# Minibinder design against an Rrf2 family transcriptional regulator

The target was an Rrf2 family transcriptional regulator from Phototrophicus methaneseepsis.

Target sequence, possibly a single domain: MSPFAELLISQIVEIQHRTGRPARSSTLSNHLNMAPRTIRWHLHNLENAGLLARPAGPKSGYAIARVH

Starting binder: MTEREIMEKIYEIAKEYKRTRSLSEEQERELIAYALELAEFIPDDDNDDNDDELDVALGGAADASANGEYLNDLGKEYFYNYFKRVLQ

All structures and mutation effects described here were inferred from computational predictions, not measured.

## 1. D63->N

Binder D63, in helix 3, packed on target W41 and hydrogen-bonded to target H42. With D63->N, the binder was predicted to rank alongside the starting design, which remained the working design. N63 kept both interactions, although binder L74 slipped off W41. An amide can hydrogen-bond much as a carboxylate does, so the charge seemed dispensable.

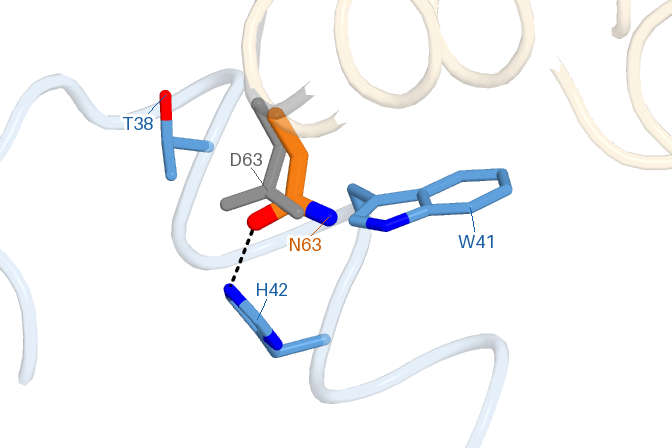
D63->N beside target T38, W41 and H42, with the old side chain gray, the new one orange and target residues blue. The close-ups each come from a single predicted structure, whose polar contacts are dashed; the text goes by what most predictions agree on, which may be fewer bonds.

## 2. D55->S, V56->I, V86->A

In binder helix 3, D55 formed salt bridges with target R37 and R40, and V56 packed on target W41 and H44. V86, in helix 4, had no steady contact. The mutant was expected to bind more avidly and became the working design.

S55 only grazed the arginines, but binder D44 gained a salt bridge to R37. The longer I56 reached R40 as well as W41 and H44, while A86 stayed away. Fuller packing may have helped, though no mutation was isolated.

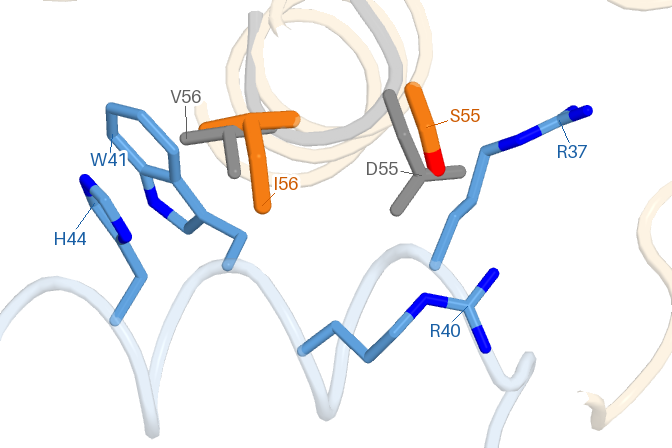
V56->I and D55->S with target R37, R40, W41 and H44.

## 3. D51->S, L58->K, G59->D

Binder loop residue D51 formed a salt bridge with target R54. In helix 3, L58 packed on target R37, and G59 skimmed R37, T38 and W41. Relative to the working design, this candidate was predicted to bind far worse and was dropped.

No reliable pose emerged. Removing a salt bridge, putting lysine near arginine or crowding the glycine's space could each have contributed.

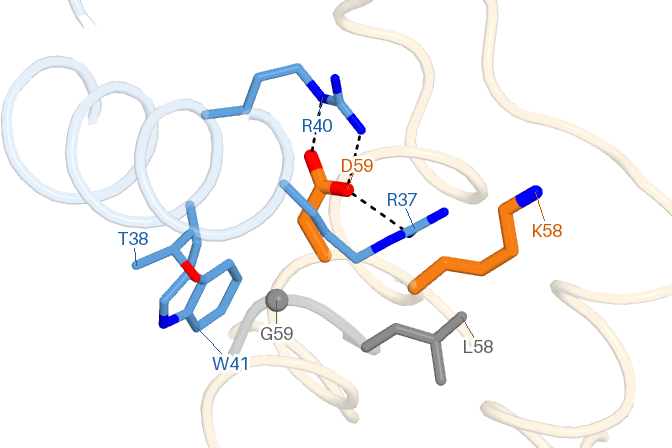
G59->D and L58->K with target R37, T38, R40 and W41.

## 4. D44->E, D48->I, D63->E

Binder loop residue D44 packed on target P36 and R37, hydrogen-bonded to R37's backbone and paired with the charges of R37 and R40. Its neighbor D48 formed a salt bridge with target R24 and hydrogen bonds at S25 and S26. D63 touched target W41 and H42. The combination was likely a major setback and was discarded.

The model could not place it confidently. Isoleucine cannot supply D48's polar bonds, and glutamate may have overreached at either other position.

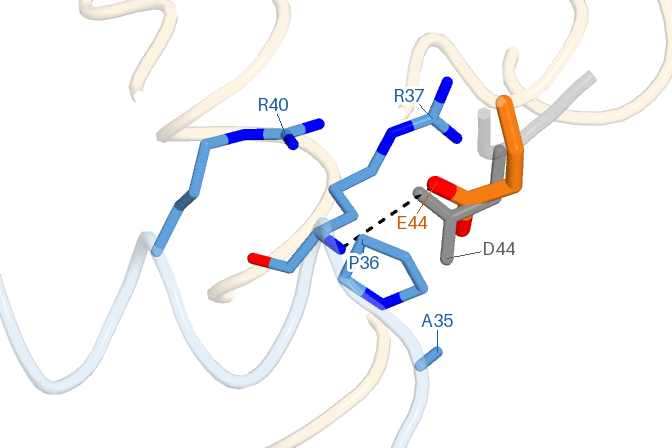
D44->E with target A35, P36, R37 and R40.

## 5. A39->I, P43->L, D46->E

Binder A39, in helix 2, and P43, in the following loop, brushed target R37, while D46 packed on target P36. These mutations weakened predicted affinity and were not kept. The pose was uncertain, leaving the cause open, though added bulk or loss of proline's rigidity might have disturbed the loop.

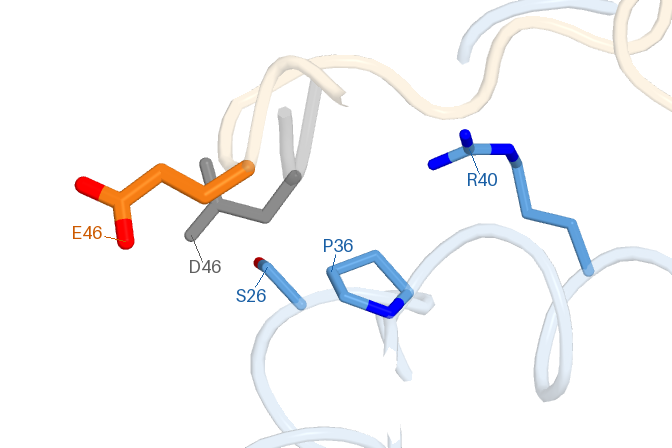
D46->E with target S26, P36 and R40.

## 6. I42->T, D46->M, D49->G

In the binder loop, I42's backbone hydrogen-bonded to target R37, D46 packed on target P36, and D49 lay against target K59. The computed verdict was reduced binding, so the working design stood.

T42 kept the backbone bond and M46 packed on target S26 and P36, but G49 hardly reached P58 or K59. Binder D48 traded its bond to S26's backbone for contacts with target R54 and S60, and binder L58 left R37. Removing acids near a basic surface plausibly hurt, as might glycine's flexibility.

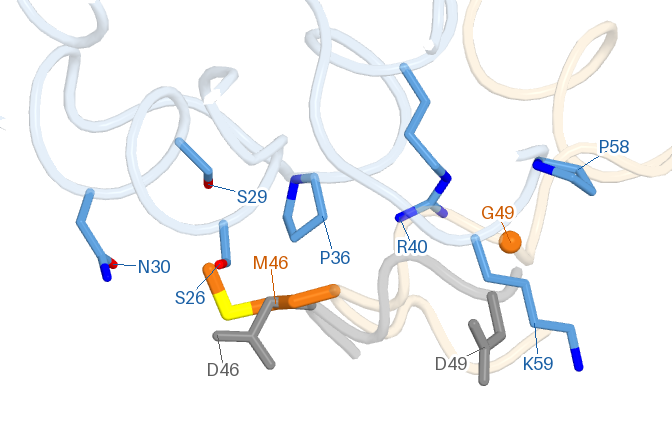
D49->G and D46->M with target S26, S29, N30, P36, R40, P58 and K59.

## 7. E37->Q, D52->N, F83->G

Binder E37 (helix 2), D52 (loop) and F83 (helix 4) made no lasting target contact. With these mutations, the binder likely ranked level with the working design, which was retained. The replacements also stayed off the target, probably explaining the tie.

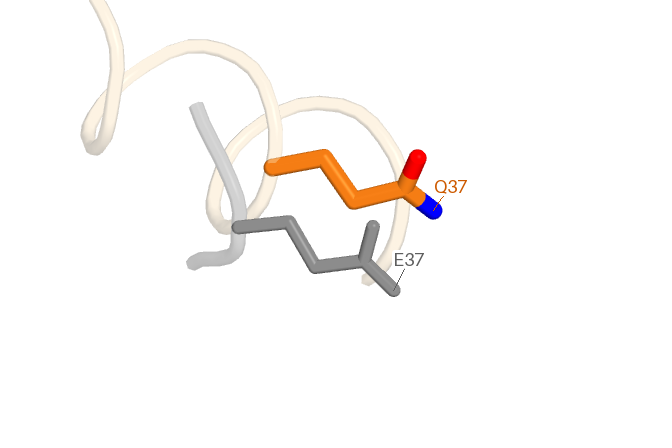
E37->Q, with no target residue close enough to draw.

## 8. I42->Y, D45->A, D63->W

The backbones of binder I42 and D45 hydrogen-bonded to target R37 and R40, respectively, while D63 touched target W41 and H42. The mutant was expected to bind about as well as the working design and was not adopted.

Both backbone bonds survived, suggesting that neither needed its original side chain, and binder N47 added one to R40. W63 spread across target F4, M34, T38, W41 and H42 but lost the hydrogen bond to H42. The broader contact brought no net gain in this combination.

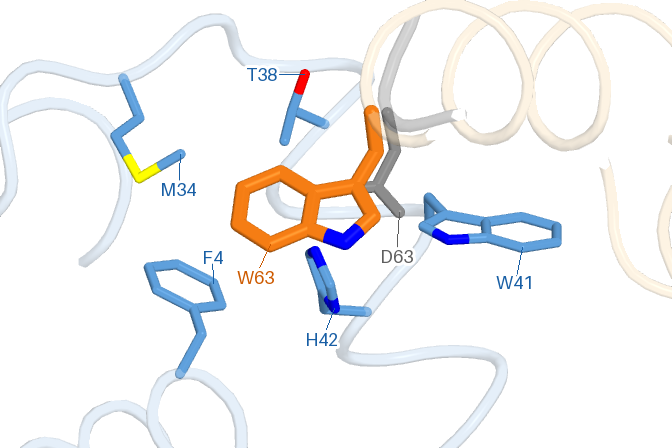
D63->W with target F4, M34, T38, W41 and H42.

## 9. D44->P

Binder D44 engaged target P36, R37 and R40 through packing, hydrogen bonding and salt bridges. Relative to the working design, the D44->P mutant was predicted to bind worse and was set aside.

No dependable pose was found. Proline removes the carboxylate and constrains the backbone. Together with the earlier glutamate candidate, this suggested that aspartate's geometry mattered alongside its charge.

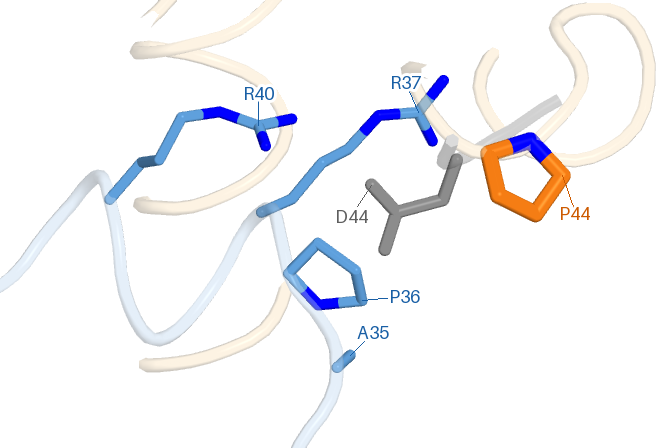
D44->P with target A35, P36, R37 and R40.

## 10. D48->S, N50->L, A62->R

Binder D48 engaged target R24, S25 and S26, and N50's backbone hydrogen-bonded to target R40. A62, in helix 3, lightly touched target T38. This candidate was likely a large step backward and was rejected.

Its placement was unresolved. Serine cannot form D48's salt bridge, and arginine at 62 added bulk and positive charge near a basic face, so several causes were possible.

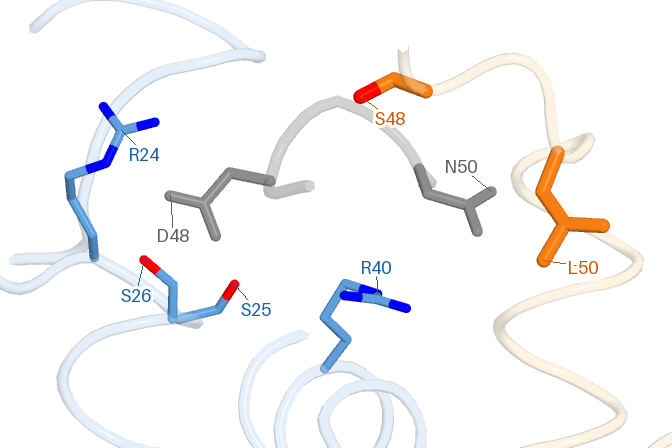
D48->S and N50->L, laid onto the earlier design's pose, with target R24, S25, S26 and R40.

## 11. R29->K

Binder R29, in helix 2, had no steady target contact. The mutation left predicted affinity essentially as it was and was not carried forward. K29 also stayed clear, as might be expected of a conservative swap outside the interface, although binder D48 lost a hydrogen bond to target S25.

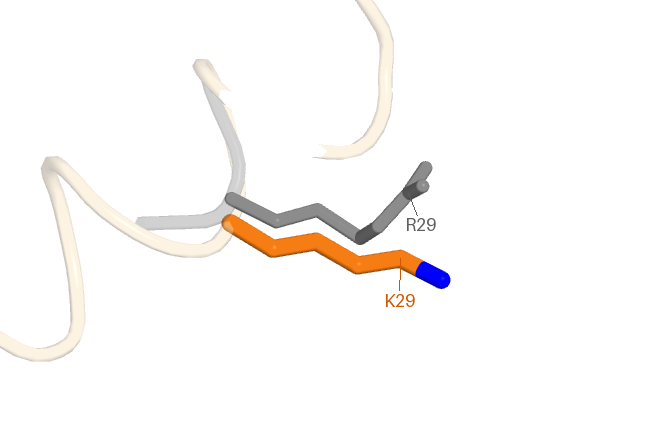
R29->K, with no target residue near enough to draw.

## 12. K18->N, D52->N, E53->K

Binder K18 (helix 1), D52 (loop) and E53 (helix 3) all lacked consistent target contact. The computed verdict was greatly improved binding, and this became the working design.

Of the new residues, only K53 touched the target, packing on H44. Binder N50 exchanged its backbone bond to target R40 for bonds to S25 and H44, and binder L71 settled on W41. Binder D49 and L58 lost their packing on target K59 and R37, respectively. D52->N had appeared in a neutral candidate, making E53->K the likelier contributor, but it was never tested alone.

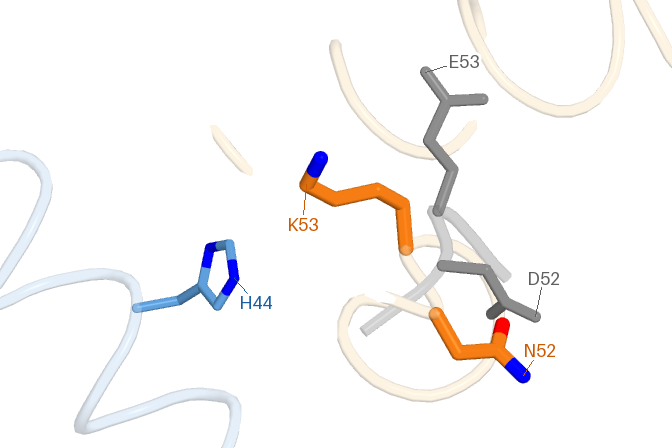
E53->K and D52->N with target H44.

## 13. I56->F, L58->Y, L71->D

Binder I56 packed on target R40, W41 and H44, L58 grazed target R37, and loop residue L71 rested on W41. With these mutations, the binder likely ranked far below the working design, which stayed.

The prediction gave no trustworthy pose. The aromatic rings may have been too bulky, and aspartate would poorly replace leucine against tryptophan.

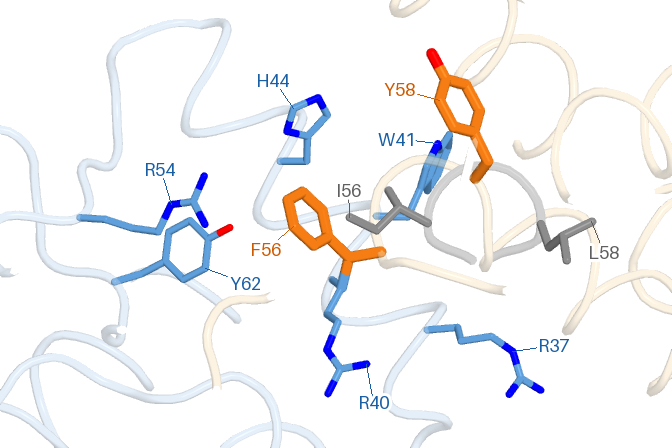
I56->F and L58->Y with target R37, R40, W41, H44, R54 and Y62.

## 14. N47->D, N50->S, L74->N

Binder N47 hydrogen-bonded to target R40. N50 bonded to target S25, R40 and H44 and packed on Y62, while L74, in helix 4, packed on target N45 and N48. The mutant was expected to bind less avidly and was dropped.

D47 formed a salt bridge with target K59, but S50 scarcely reached R40 and N74 lost steady contact. Binder D49 picked up target S25, R54 and Y62, while binder D46, I56 and N72 lost contacts with P36, R40 and N45, respectively. The gains apparently did not offset the losses.

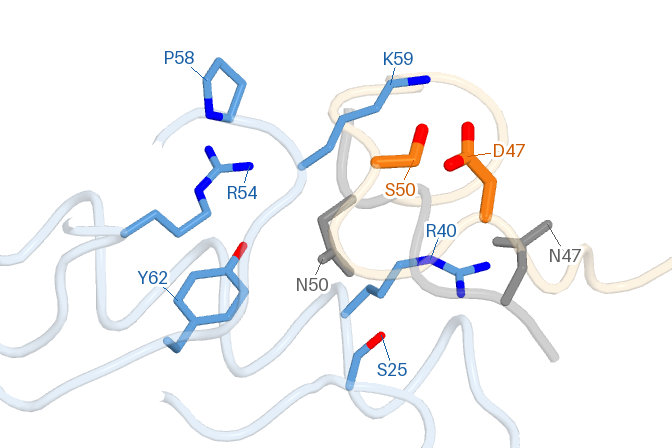
N50->S and N47->D with target S25, R40, R54, P58, K59 and Y62.

## 15. D48->E, G59->Y, Y78->T

Binder D48 held target R24, S25 and S26, and G59 skimmed target R37, T38 and W41. Y78, in helix 4, packed on and hydrogen-bonded to target H44. Relative to the working design, this candidate was predicted to bind much worse and was discarded.

No convincing pose remained. Glutamate might have misaligned D48's bonds, tyrosine might have crowded position 59, and threonine lacked Y78's reach.

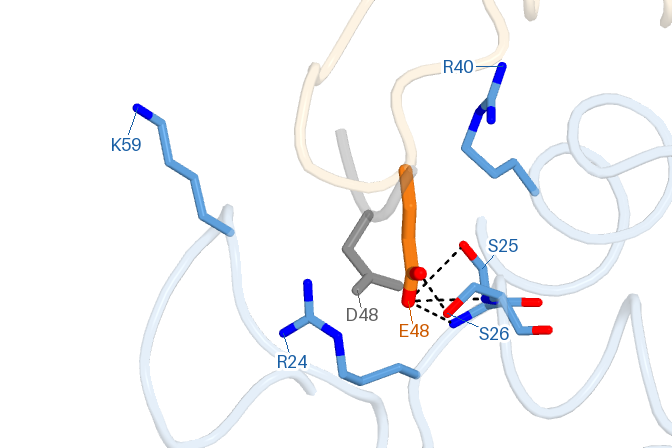
D48->E with target R24, S25, S26, R40 and K59.

## 16. A39->Y, N47->D, L74->R

Binder A39 brushed target R37, N47 hydrogen-bonded to target R40, and L74 packed on target N45 and N48. The combination was likely a severe setback and was not kept.

The complex could not be modelled confidently. Each position had already been changed in an unfavorable candidate, so the effects could not be separated. Crowding at 39 and lost leucine packing were both plausible.

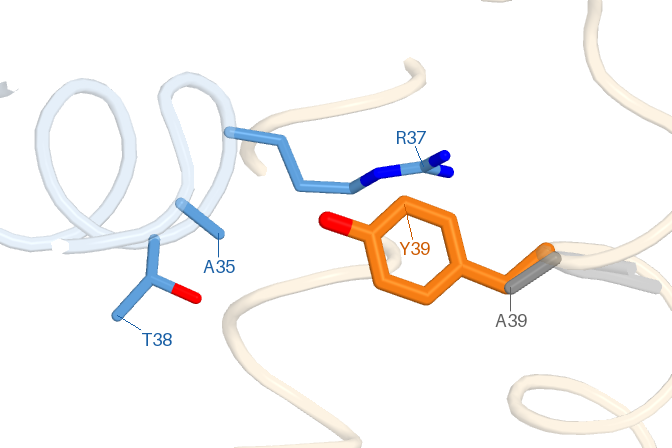
A39->Y, laid onto the earlier design's pose, with target A35, R37 and T38.

## 17. D49->E

The backbone of binder loop residue D49 hydrogen-bonded to target R40. The mutation improved predicted affinity and was adopted.

E49 packed on target K59 instead. Binder P43 gained a backbone bond to target R37 and binder D51 bonded to H44, while N50 lost its bonds to S25 and H44. The longer acid probably reached the lysine more easily, although no salt bridge was modelled.

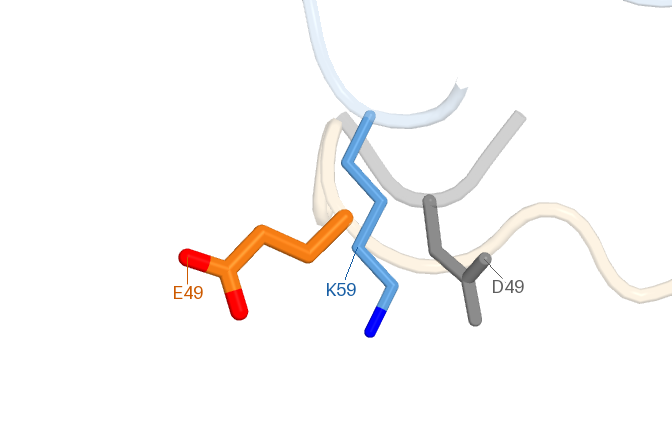
D49->E with target K59.

## What the target wanted from a binder

The best design combined K18->N, D49->E, D52->N, E53->K, D55->S, V56->I and V86->A. It had a confident modelled interface and was predicted to bind far better than the start.

Final binder: MTEREIMEKIYEIAKEYNRTRSLSEEQERELIAYALELAEFIPDDDNDENDNKLSIALGGAADASANGEYLNDLGKEYFYNYFKRALQ

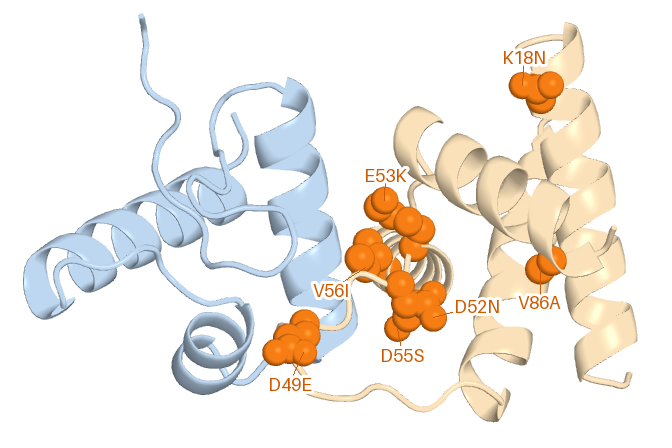
The final complex, with the target pale blue, the binder pale orange and side chains that differ from the start as orange spheres.

The predictions favored an acidic binder loop along the target's basic face: D44 at target R37, D46 at S26, S29 and P36, D48 at R24, S25 and S26, E49 at K59, and D51 at R54 and H44. Binder positions 42 and 45 bonded through their backbones and accepted other side chains.

They also favored packing around target W41 and H44 by medium-sized aliphatic residues at binder 56, 71 and 74, joined by K53, N72 and the hydrogen-bonding ring of Y78. Position 63 tolerated asparagine or tryptophan without a clear gain.

The predictions argued against replacing binder D44 or D48, even with glutamate, enlarging A39 or G59, putting lysine or tyrosine at 58, or making L71 or L74 polar. Apart from D44->P, these warnings rested on combined mutations and remained tentative for any single position.